Student: The starting design is a nanobody against a VOC domain-containing protein from a Dehalococcoidia bacterium.

Target sequence: MEHVTVIRGINHAGFVVRDFEAAVRFYEEIVGLRVLDLLERTGASISQVVGYENAHLRIAKMAAEGEEHFLELIEYVRPTAGERASEERAIIGGSHVGFIVDDIQTVFERVVANGAIEMNPPANIGPGRWACYMQDPEGNWIEFIQQD

Starting nanobody: QVQLVESGGGSVQAGGSLRLSCAASGSLSSDYVAGWFRQAPGKEREGVAALFIELGMAYYADSVKGRFTVSLDNAKNTVYLQMNSLKPEDTALYYCAAQDPGEESSIRPPFMDYWGQGTQVTVSA

The predicted pose of the binder on its target:
């Protein structure tokens, strides 16, 4: 008898952003993701899904070339998103998205020069493994990982 | 409700340029998405460029980024596709498309409500 799983994988991670156009530019032009889709959602269906009356969302689906998993950037046009409660990384309910890169030093320098908020430069965390953390221009936590 | 008529197709040598025009018979409101799609023989129709009119944001397929530019002339109700540095692999039937404002809009073909008849672009080596 075959065991059938209900969950087939992680589909995406989502970030809420205030400046949709600038956020898409950052992840496309600076981080190097590709735009898979740009969507605008209104009406009863999306309002029910997100739990807000008369919701209006702008959504970008972005991924590395050839990847099925994507980063979803969401602007809440209505209701307007609230402010982040804390900039602390060590907070319950906090999250981050990690990106695999071939040259972490080059990527780090590029993103910090173009609006990312530096946390720490690339650090060795084991044989052939490097990582760095930062916030995107919106304050969302991101990590780059290089594995030899 | 909206009729789209493409023009500007033709034959050109590799490295050349063409500008496609898509005249709309009705007003394209700020809520519309308008774009260009292409289909080469034996291949599926693919998105080339799209414009979210209200956002003023343009999307481009990786194969044309840096070479093609989509724009809108509101006064003439016309969407343009400027194609530079053309390659033989750009040979295809090019369609203009637009979608009505609705609960969901997207740059993908299934979301387009109106399609033009297509204009042929042929790029020779």
């Amino acid at each position: 008898m075959e065991h059938v799983t209900v969950i087939r994988g992680i589909n995406h991670a989502g970030f809420v952003v205030r400046d949709f156009e600038a956020a898409v530019r950052f992840y496309e032009e600076i981080v190097g993701l590709r735009v898979l889709d740009l969507l605008e959602r209104t009406g009863a269906s999306i309002s029910q899904v997100v739990g807000y009356e008369n919701a209006h969302l702008r959504i970008a689906k972005m991924a590395a070339e050839g990847e099925e998993h994507f980063l979803e950037l969401i602007e809440y046009v209505r209701p307007t998103a609230g402010e982040r409660a804390s900039e602390e990384r060590a907070i319950i309910g906090g999250s981050h998205v990690g990106f695999i890169v071939d040259d972490i030093q080059t990527v780090f320098e590029r993103v910090v020069a173009n609006g990312a908020i530096e946390m720490n430069p690339p650090a060795n965390i084991g044989p052939g493994r490097w990582a760095c953390y930062m916030q995107d221009p919106e304050g969302n936590w991101i990590e780059f990982i290089q594995q030899d | 409700q909206v009729q789209l008529v493409e023009s500007g197709g033709g034959s050109v040598q590799a490295g050349g340029s063409l500008r496609l025009s898509c005249a709309a018979s009705g007003s394209l409101s700020s809520d519309y998405v308008a774009g260009w799609f292409r289909q080469a023989p034996g291949k599926e129709r693919e998105g080339v460029a799209a414009l979210f009119i209200e956002l003023g944001m343009a999307y481009y397929a990786d194969s044309v980024k840096g070479r093609f530019t989509v724009s809108l002339d509101n006064a003439k109700n016309t969407v343009y596709l400027q194609m530079n540095s053309l390659k033989p692999e750009d040979t295809a039937l090019y369609y203009c498309a637009a979608q009505d404002p609705g609960e969901e809009s997207s740059i993908r073909p299934p979301f387009m409500d109106y399609w033009g008849q297509g204009t042929q672009v042929t790029v020779s080596a």

With each chain numbered sequentially, how does the binder sit?

Tutor: Every structure and outcome here is computed, and none rests on measured binding. The binder's CDR3 runs along the target strand from Asp37 to Arg41, making backbone hydrogen bonds to Glu40 and the adjoining loop's Thr42. CDR2 covers target Leu38, Leu39, Val35 and Arg58, plus helix residues Phe20, Glu21 and Val24. Framework Asp62 and Lys65 form salt bridges with target Arg34 and Glu28. Each design is compared with the baseline, the best so far.

Student: The first design puts aspartate in place of Glu103 and alanine in place of Ser105, both in CDR3. Glu103 contacts target Thr42, Gly43 and Ala44; Ser105 pairs backbones with target Glu40. Is that a predicted gain or loss for binding?

Tutor: Seemingly a loss, with no reliable pose. The shorter aspartate may not reach along the loop, but either substitution could be responsible.

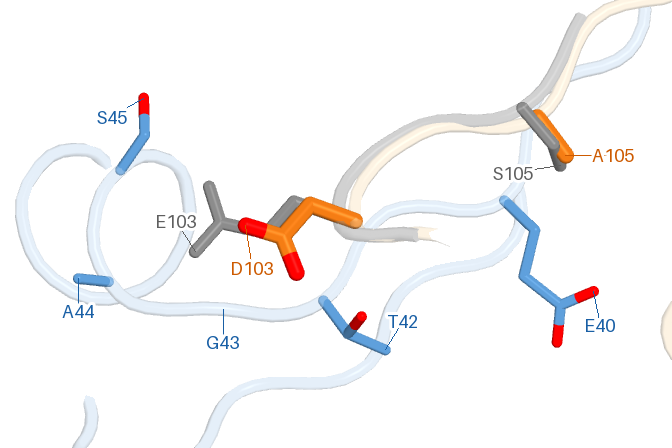
Aspartate at 103 and alanine at 105 near target Glu40 and Thr42, with old side chains gray, new ones orange and target residues blue. These views use one predicted model apiece and draw its polar contacts as dashes; some don't hold up in repeat predictions, and the text doesn't count them.

Student: Take glutamate in place of CDR2's Leu55, which rests against target Phe20 and Arg58, and threonine in place of Ser105. Is the predicted effect on affinity positive, negative or null?

Tutor: Positive, so this becomes the baseline. Thr105 keeps the backbone bond, and its branched side chain may favor a strand shape. Glu55 still touches target Arg58 but leaves Phe20 and approaches the like-charged Glu40. Binder Tyr59 gains target Leu38, while Glu54 loses both its Arg58 salt bridge and its repulsion with Glu40, and Gly102 loses its bond to target Thr42. Neither substitution earns sole credit.

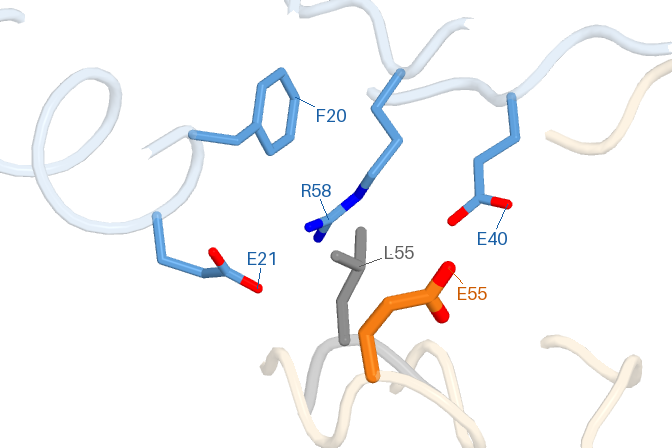
Glutamate at 55 beside target Phe20, Glu40 and Arg58.

Student: Histidine goes in place of Thr105, paired with target Glu40, and lysine in place of Ser106, hydrogen-bonded to target Asp37. Is modelled binding worse than the baseline's?

Tutor: Yes, far worse, and no convincing pose emerges. Lysine might complement aspartate, but two larger side chains may fit poorly along this strand.

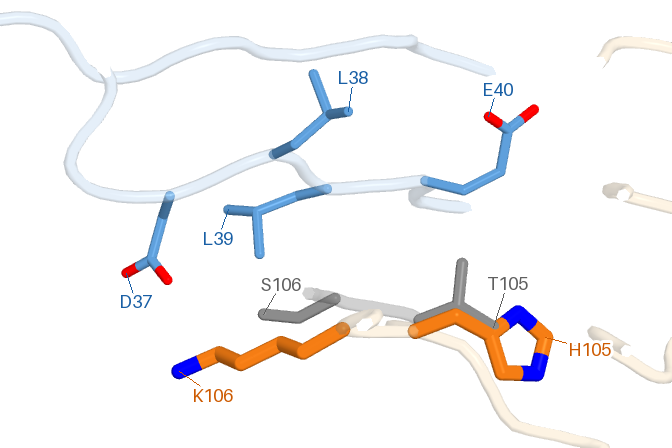
Histidine at 105 and lysine at 106 by target Asp37 through Glu40.

Student: Consider serine in place of Glu103, on the target's Thr42 loop, and tyrosine in place of CDR3's Glu104, against target Leu39 and Arg41. A predicted gain or loss?

Tutor: Seemingly a large loss, with the placement uncertain. Removing both acids may cost loop contact and attraction to Arg41.

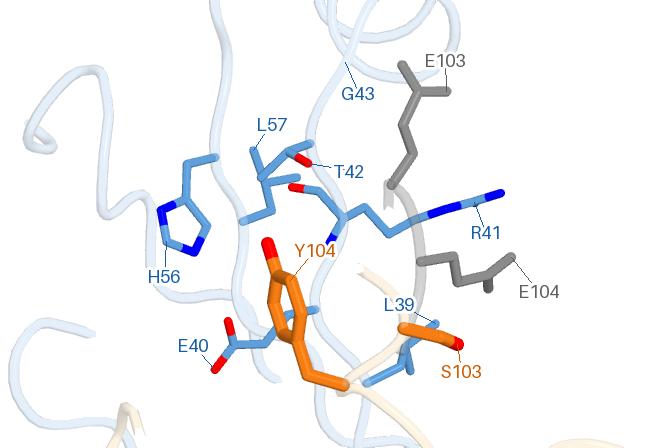
Serine at 103 and tyrosine at 104, overlaid on the baseline's pose near target Leu39, Arg41 and Thr42.

Student: Now serine stands in place of CDR2's Phe52, which touches target Leu38 and Glu40, and valine in place of CDR3's Ile107, which touches target Asp37 and Leu38 and pairs backbones with the latter. What is the expected effect on affinity?

Tutor: Strongly negative, without a dependable pose. Both side chains shrink, probably leaving Leu38 poorly covered.

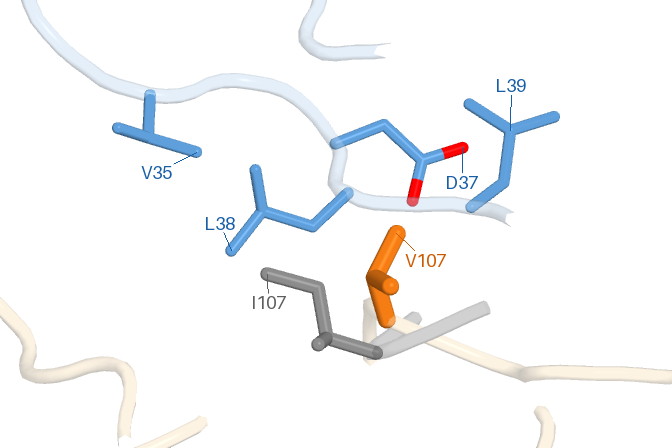
Valine at 107, overlaid on the baseline's pose near target Asp37 and Leu38.

Student: What about aspartate in place of Glu103, against target Thr42, with arginine in place of Glu104, against target Leu39 and Arg41? Is predicted binding worse?

Tutor: Yes, much worse, and the binder cannot be placed reliably. Arg104 would bring positive charge beside Arg41, although the shortened residue 103 may also contribute.

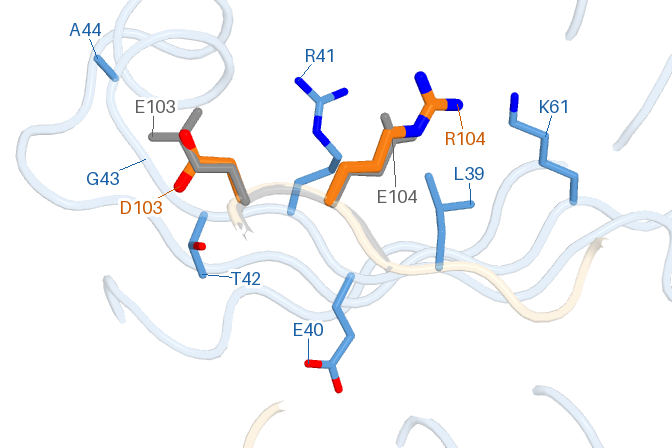
Aspartate at 103 and arginine at 104 near target Leu39, Arg41 and Thr42.

Student: Isoleucine goes in place of CDR1's Val33, and alanine in place of CDR3's Pro109. Neither original consistently touches the target. Is that a modelled gain or loss?

Tutor: Seemingly a gain, and both carry forward. The new residues also lack steady contacts, though binder Glu55 gains a salt bridge with target Arg58. The loops may settle differently; direct contacts at these positions offer no explanation.

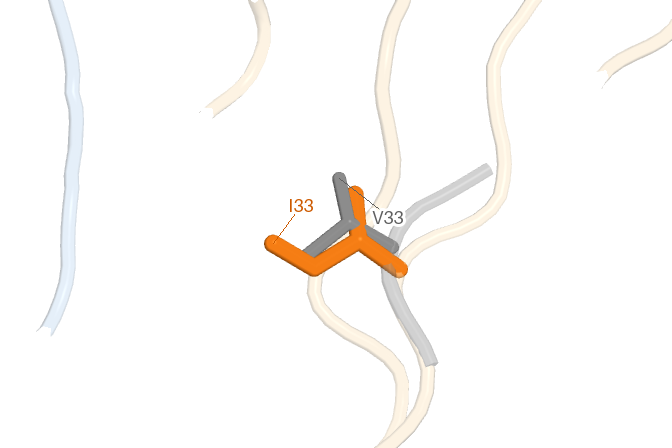
Isoleucine at 33, with no target residue close enough to draw.

Student: Take asparagine in place of CDR2's Tyr59, against target Val35 and Leu38, and aspartate in place of CDR3's Arg108, salt-bridged to target Asp37. Is the predicted effect positive, negative or null?

Tutor: Strongly negative, with no trustworthy pose. Asp108 would turn attraction into repulsion, and asparagine offers the two nonpolar residues less surface.

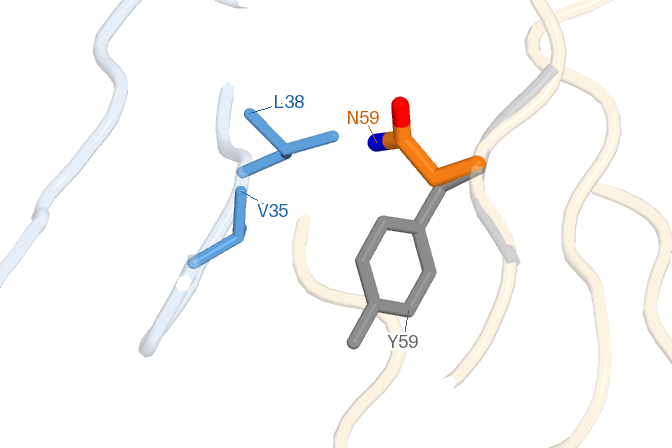
Asparagine at 59, overlaid on the baseline's pose near target Val35 and Leu38.

Student: Suppose serine goes in place of Phe52 and lysine in place of Tyr59. Both rings touch target Leu38, and the tyrosine also meets Val35. Is expected binding worse than the baseline's?

Tutor: Yes, far worse, and the pose is unresolved. Polar replacements probably suit this hydrophobic patch badly.

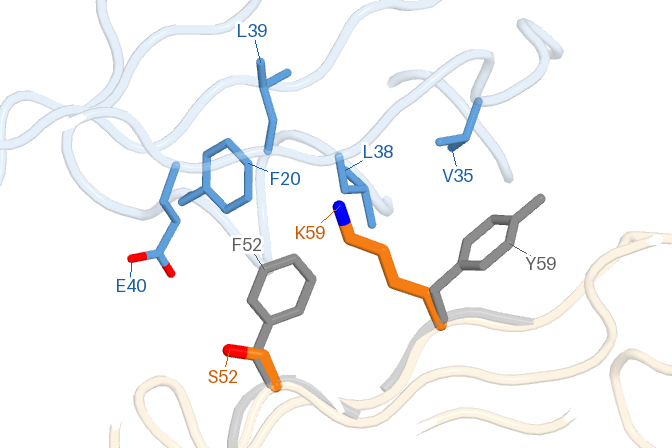
Serine at 52 and lysine at 59, overlaid on the baseline's pose near target Val35 and Leu38.

Student: And phenylalanine in place of Tyr59, on target Val35 and Leu38, with glycine in place of Ile107, on target Asp37 and Leu38? A predicted gain or loss?

Tutor: Seemingly a large loss, with no settled pose. Phenylalanine preserves the ring, whereas glycine removes a side chain and loosens the backbone. That makes glycine the likelier cause, though the missing hydroxyl could matter.

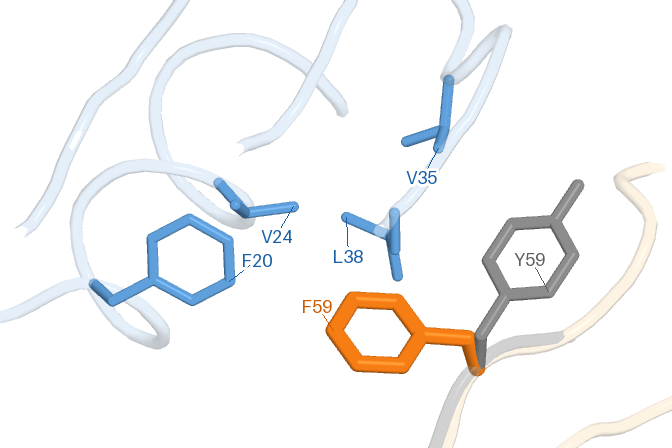
Phenylalanine at 59, overlaid on the baseline's pose near target Val35 and Leu38.

Student: In CDR2, isoleucine goes in place of Glu55, which bridges to target Arg58 but lies near Glu40, and threonine in place of Ala58, which has no steady contact. What is the computed effect on affinity?

Tutor: Positive, giving a new baseline. Ile55 lies against target Arg58 without the salt bridge, and binder Thr58 makes a backbone hydrogen bond to target Arg25. That bond or the removal of an acid near Glu40 may help, although binder Glu54 now approaches Glu40.

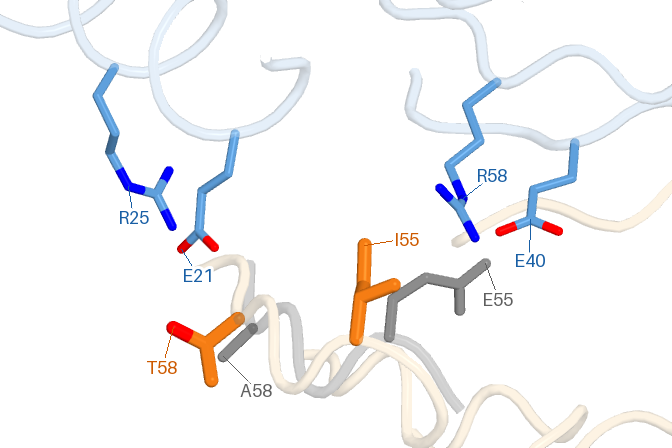
Isoleucine at 55 and threonine at 58 near target Arg25, Glu40 and Arg58.

Student: Also in CDR2, glutamine goes in place of Ile53, which has no regular contact, and serine in place of Glu54, salt-bridged to target Arg58 beside Glu40. Is predicted binding worse?

Tutor: No, it's better, and both substitutions join the baseline. Ser54 hydrogen-bonds to Glu40 and makes a backbone bond with Arg58, plausibly trading repulsion for attraction. Gln53 makes no steady contact but could act indirectly. Binder Phe52 gains target Leu39 and Ile55 gains target Phe20, while Arg108 loses its salt bridge.

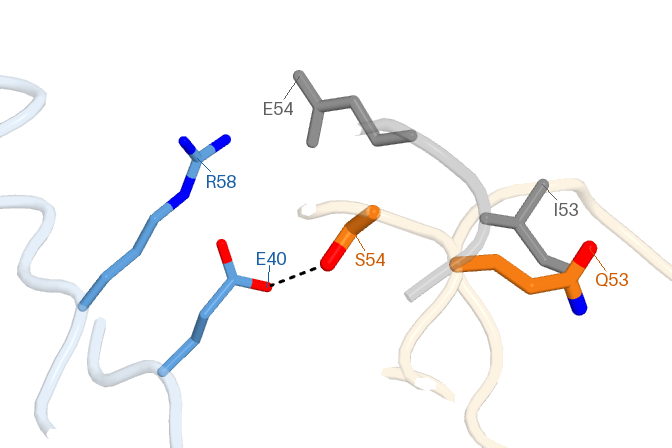
Glutamine at 53 and serine at 54, with target Glu40 and Arg58.

Student: Consider serine in place of CDR2's Gly56, which grazes target Glu21, and arginine in place of Glu103, which pairs backbones with target Thr42 and touches Gly43. A modelled gain or loss?

Tutor: Seemingly a large loss. Ser56 still grazes Glu21, but Arg103 gives up the loop contacts and only brushes target Glu40. Losing that anchor probably outweighs Arg108's recovered salt bridge, though the serine may contribute.

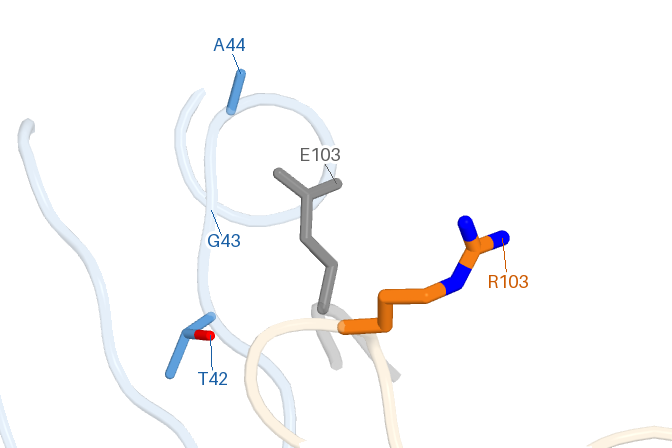
Arginine at 103 near target Thr42, Gly43 and Ala44.

Student: Arginine goes in place of Phe52, which covers target Leu38, Leu39 and Glu40, and threonine in place of Ile107, against target Asp37 and Leu38. Is the expected effect positive, negative or null?

Tutor: Strongly negative, with no credible pose. Both substitutions bring polar groups toward Leu38, which probably prefers hydrocarbon neighbors.

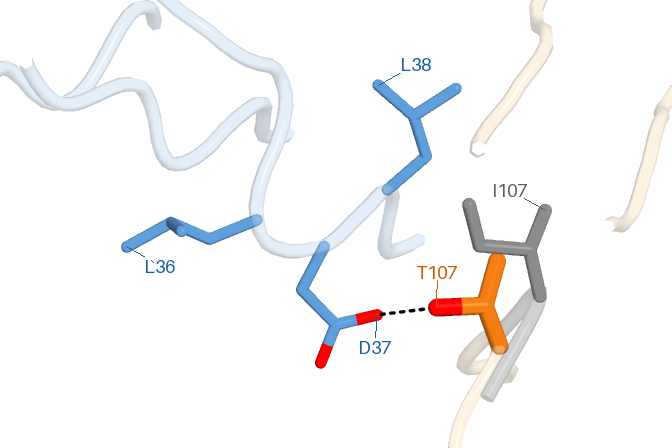
Threonine at 107 near target Leu36, Asp37 and Leu38.

Student: Take serine in place of Phe52, across target Leu38 through Glu40, with tyrosine in place of Thr105, backbone-paired with target Glu40. Is predicted binding worse than the baseline's?

Tutor: Yes, far worse. Tyr105 keeps the backbone bond, but Ser52 has no steady contact, and binder Glu104 loses target Leu39. The missing ring looks responsible, although tyrosine's bulk could add to the loss.

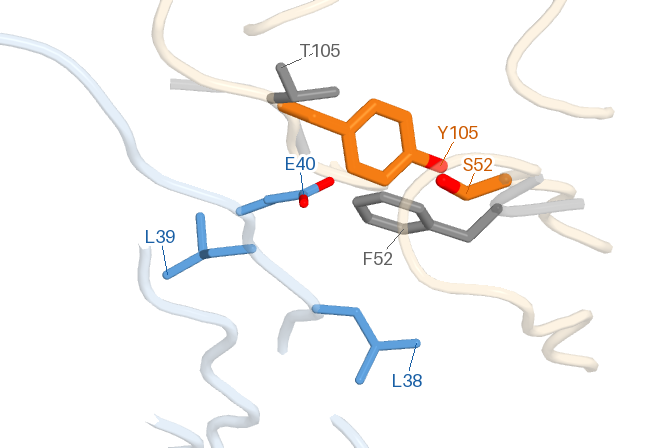
Serine at 52 and tyrosine at 105 near target Leu38, Leu39 and Glu40.

Student: Which design is best overall?

Tutor: The one carrying Ile33, Gln53, Ser54, Ile55, Thr58, Thr105 and Ala109. It has a confidently modelled interface and is predicted to bind far better than the start.

Its sequence: QVQLVESGGGSVQAGGSLRLSCAASGSLSSDYIAGWFRQAPGKEREGVAALFQSIGMTYYADSVKGRFTVSLDNAKNTVYLQMNSLKPEDTALYYCAAQDPGEETSIRAPFMDYWGQGTQVTVSA

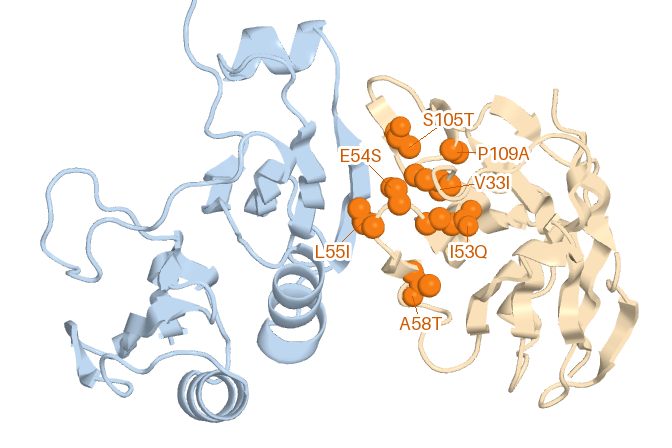
The final complex, with the target pale blue, the binder pale orange and side chains differing from the start as orange spheres.

Student: What does this target want from a binder?

Tutor: The predictions favor backbone pairing from binder positions 103, 105 and 107 to target Thr42, Glu40 and Leu38, with glutamates at 103 and 104, small polar residues at 105 and 106, and Arg108 beside target Asp37. They favor hydrophobic cover from Phe52, Tyr59 and Ile107 over target Val35, Leu38 and Leu39, and from Ile55 and Met57 over target Phe20. Beside target Glu40, the neutral hydrogen bond of Ser54 appears preferable to an acid.

Since the substitutions come in pairs, each preference is an inference. The predictions argue against smaller or more polar residues at 52, 59 and 107, bulk at 105 and 106, and charge reversals at 103, 104 and 108.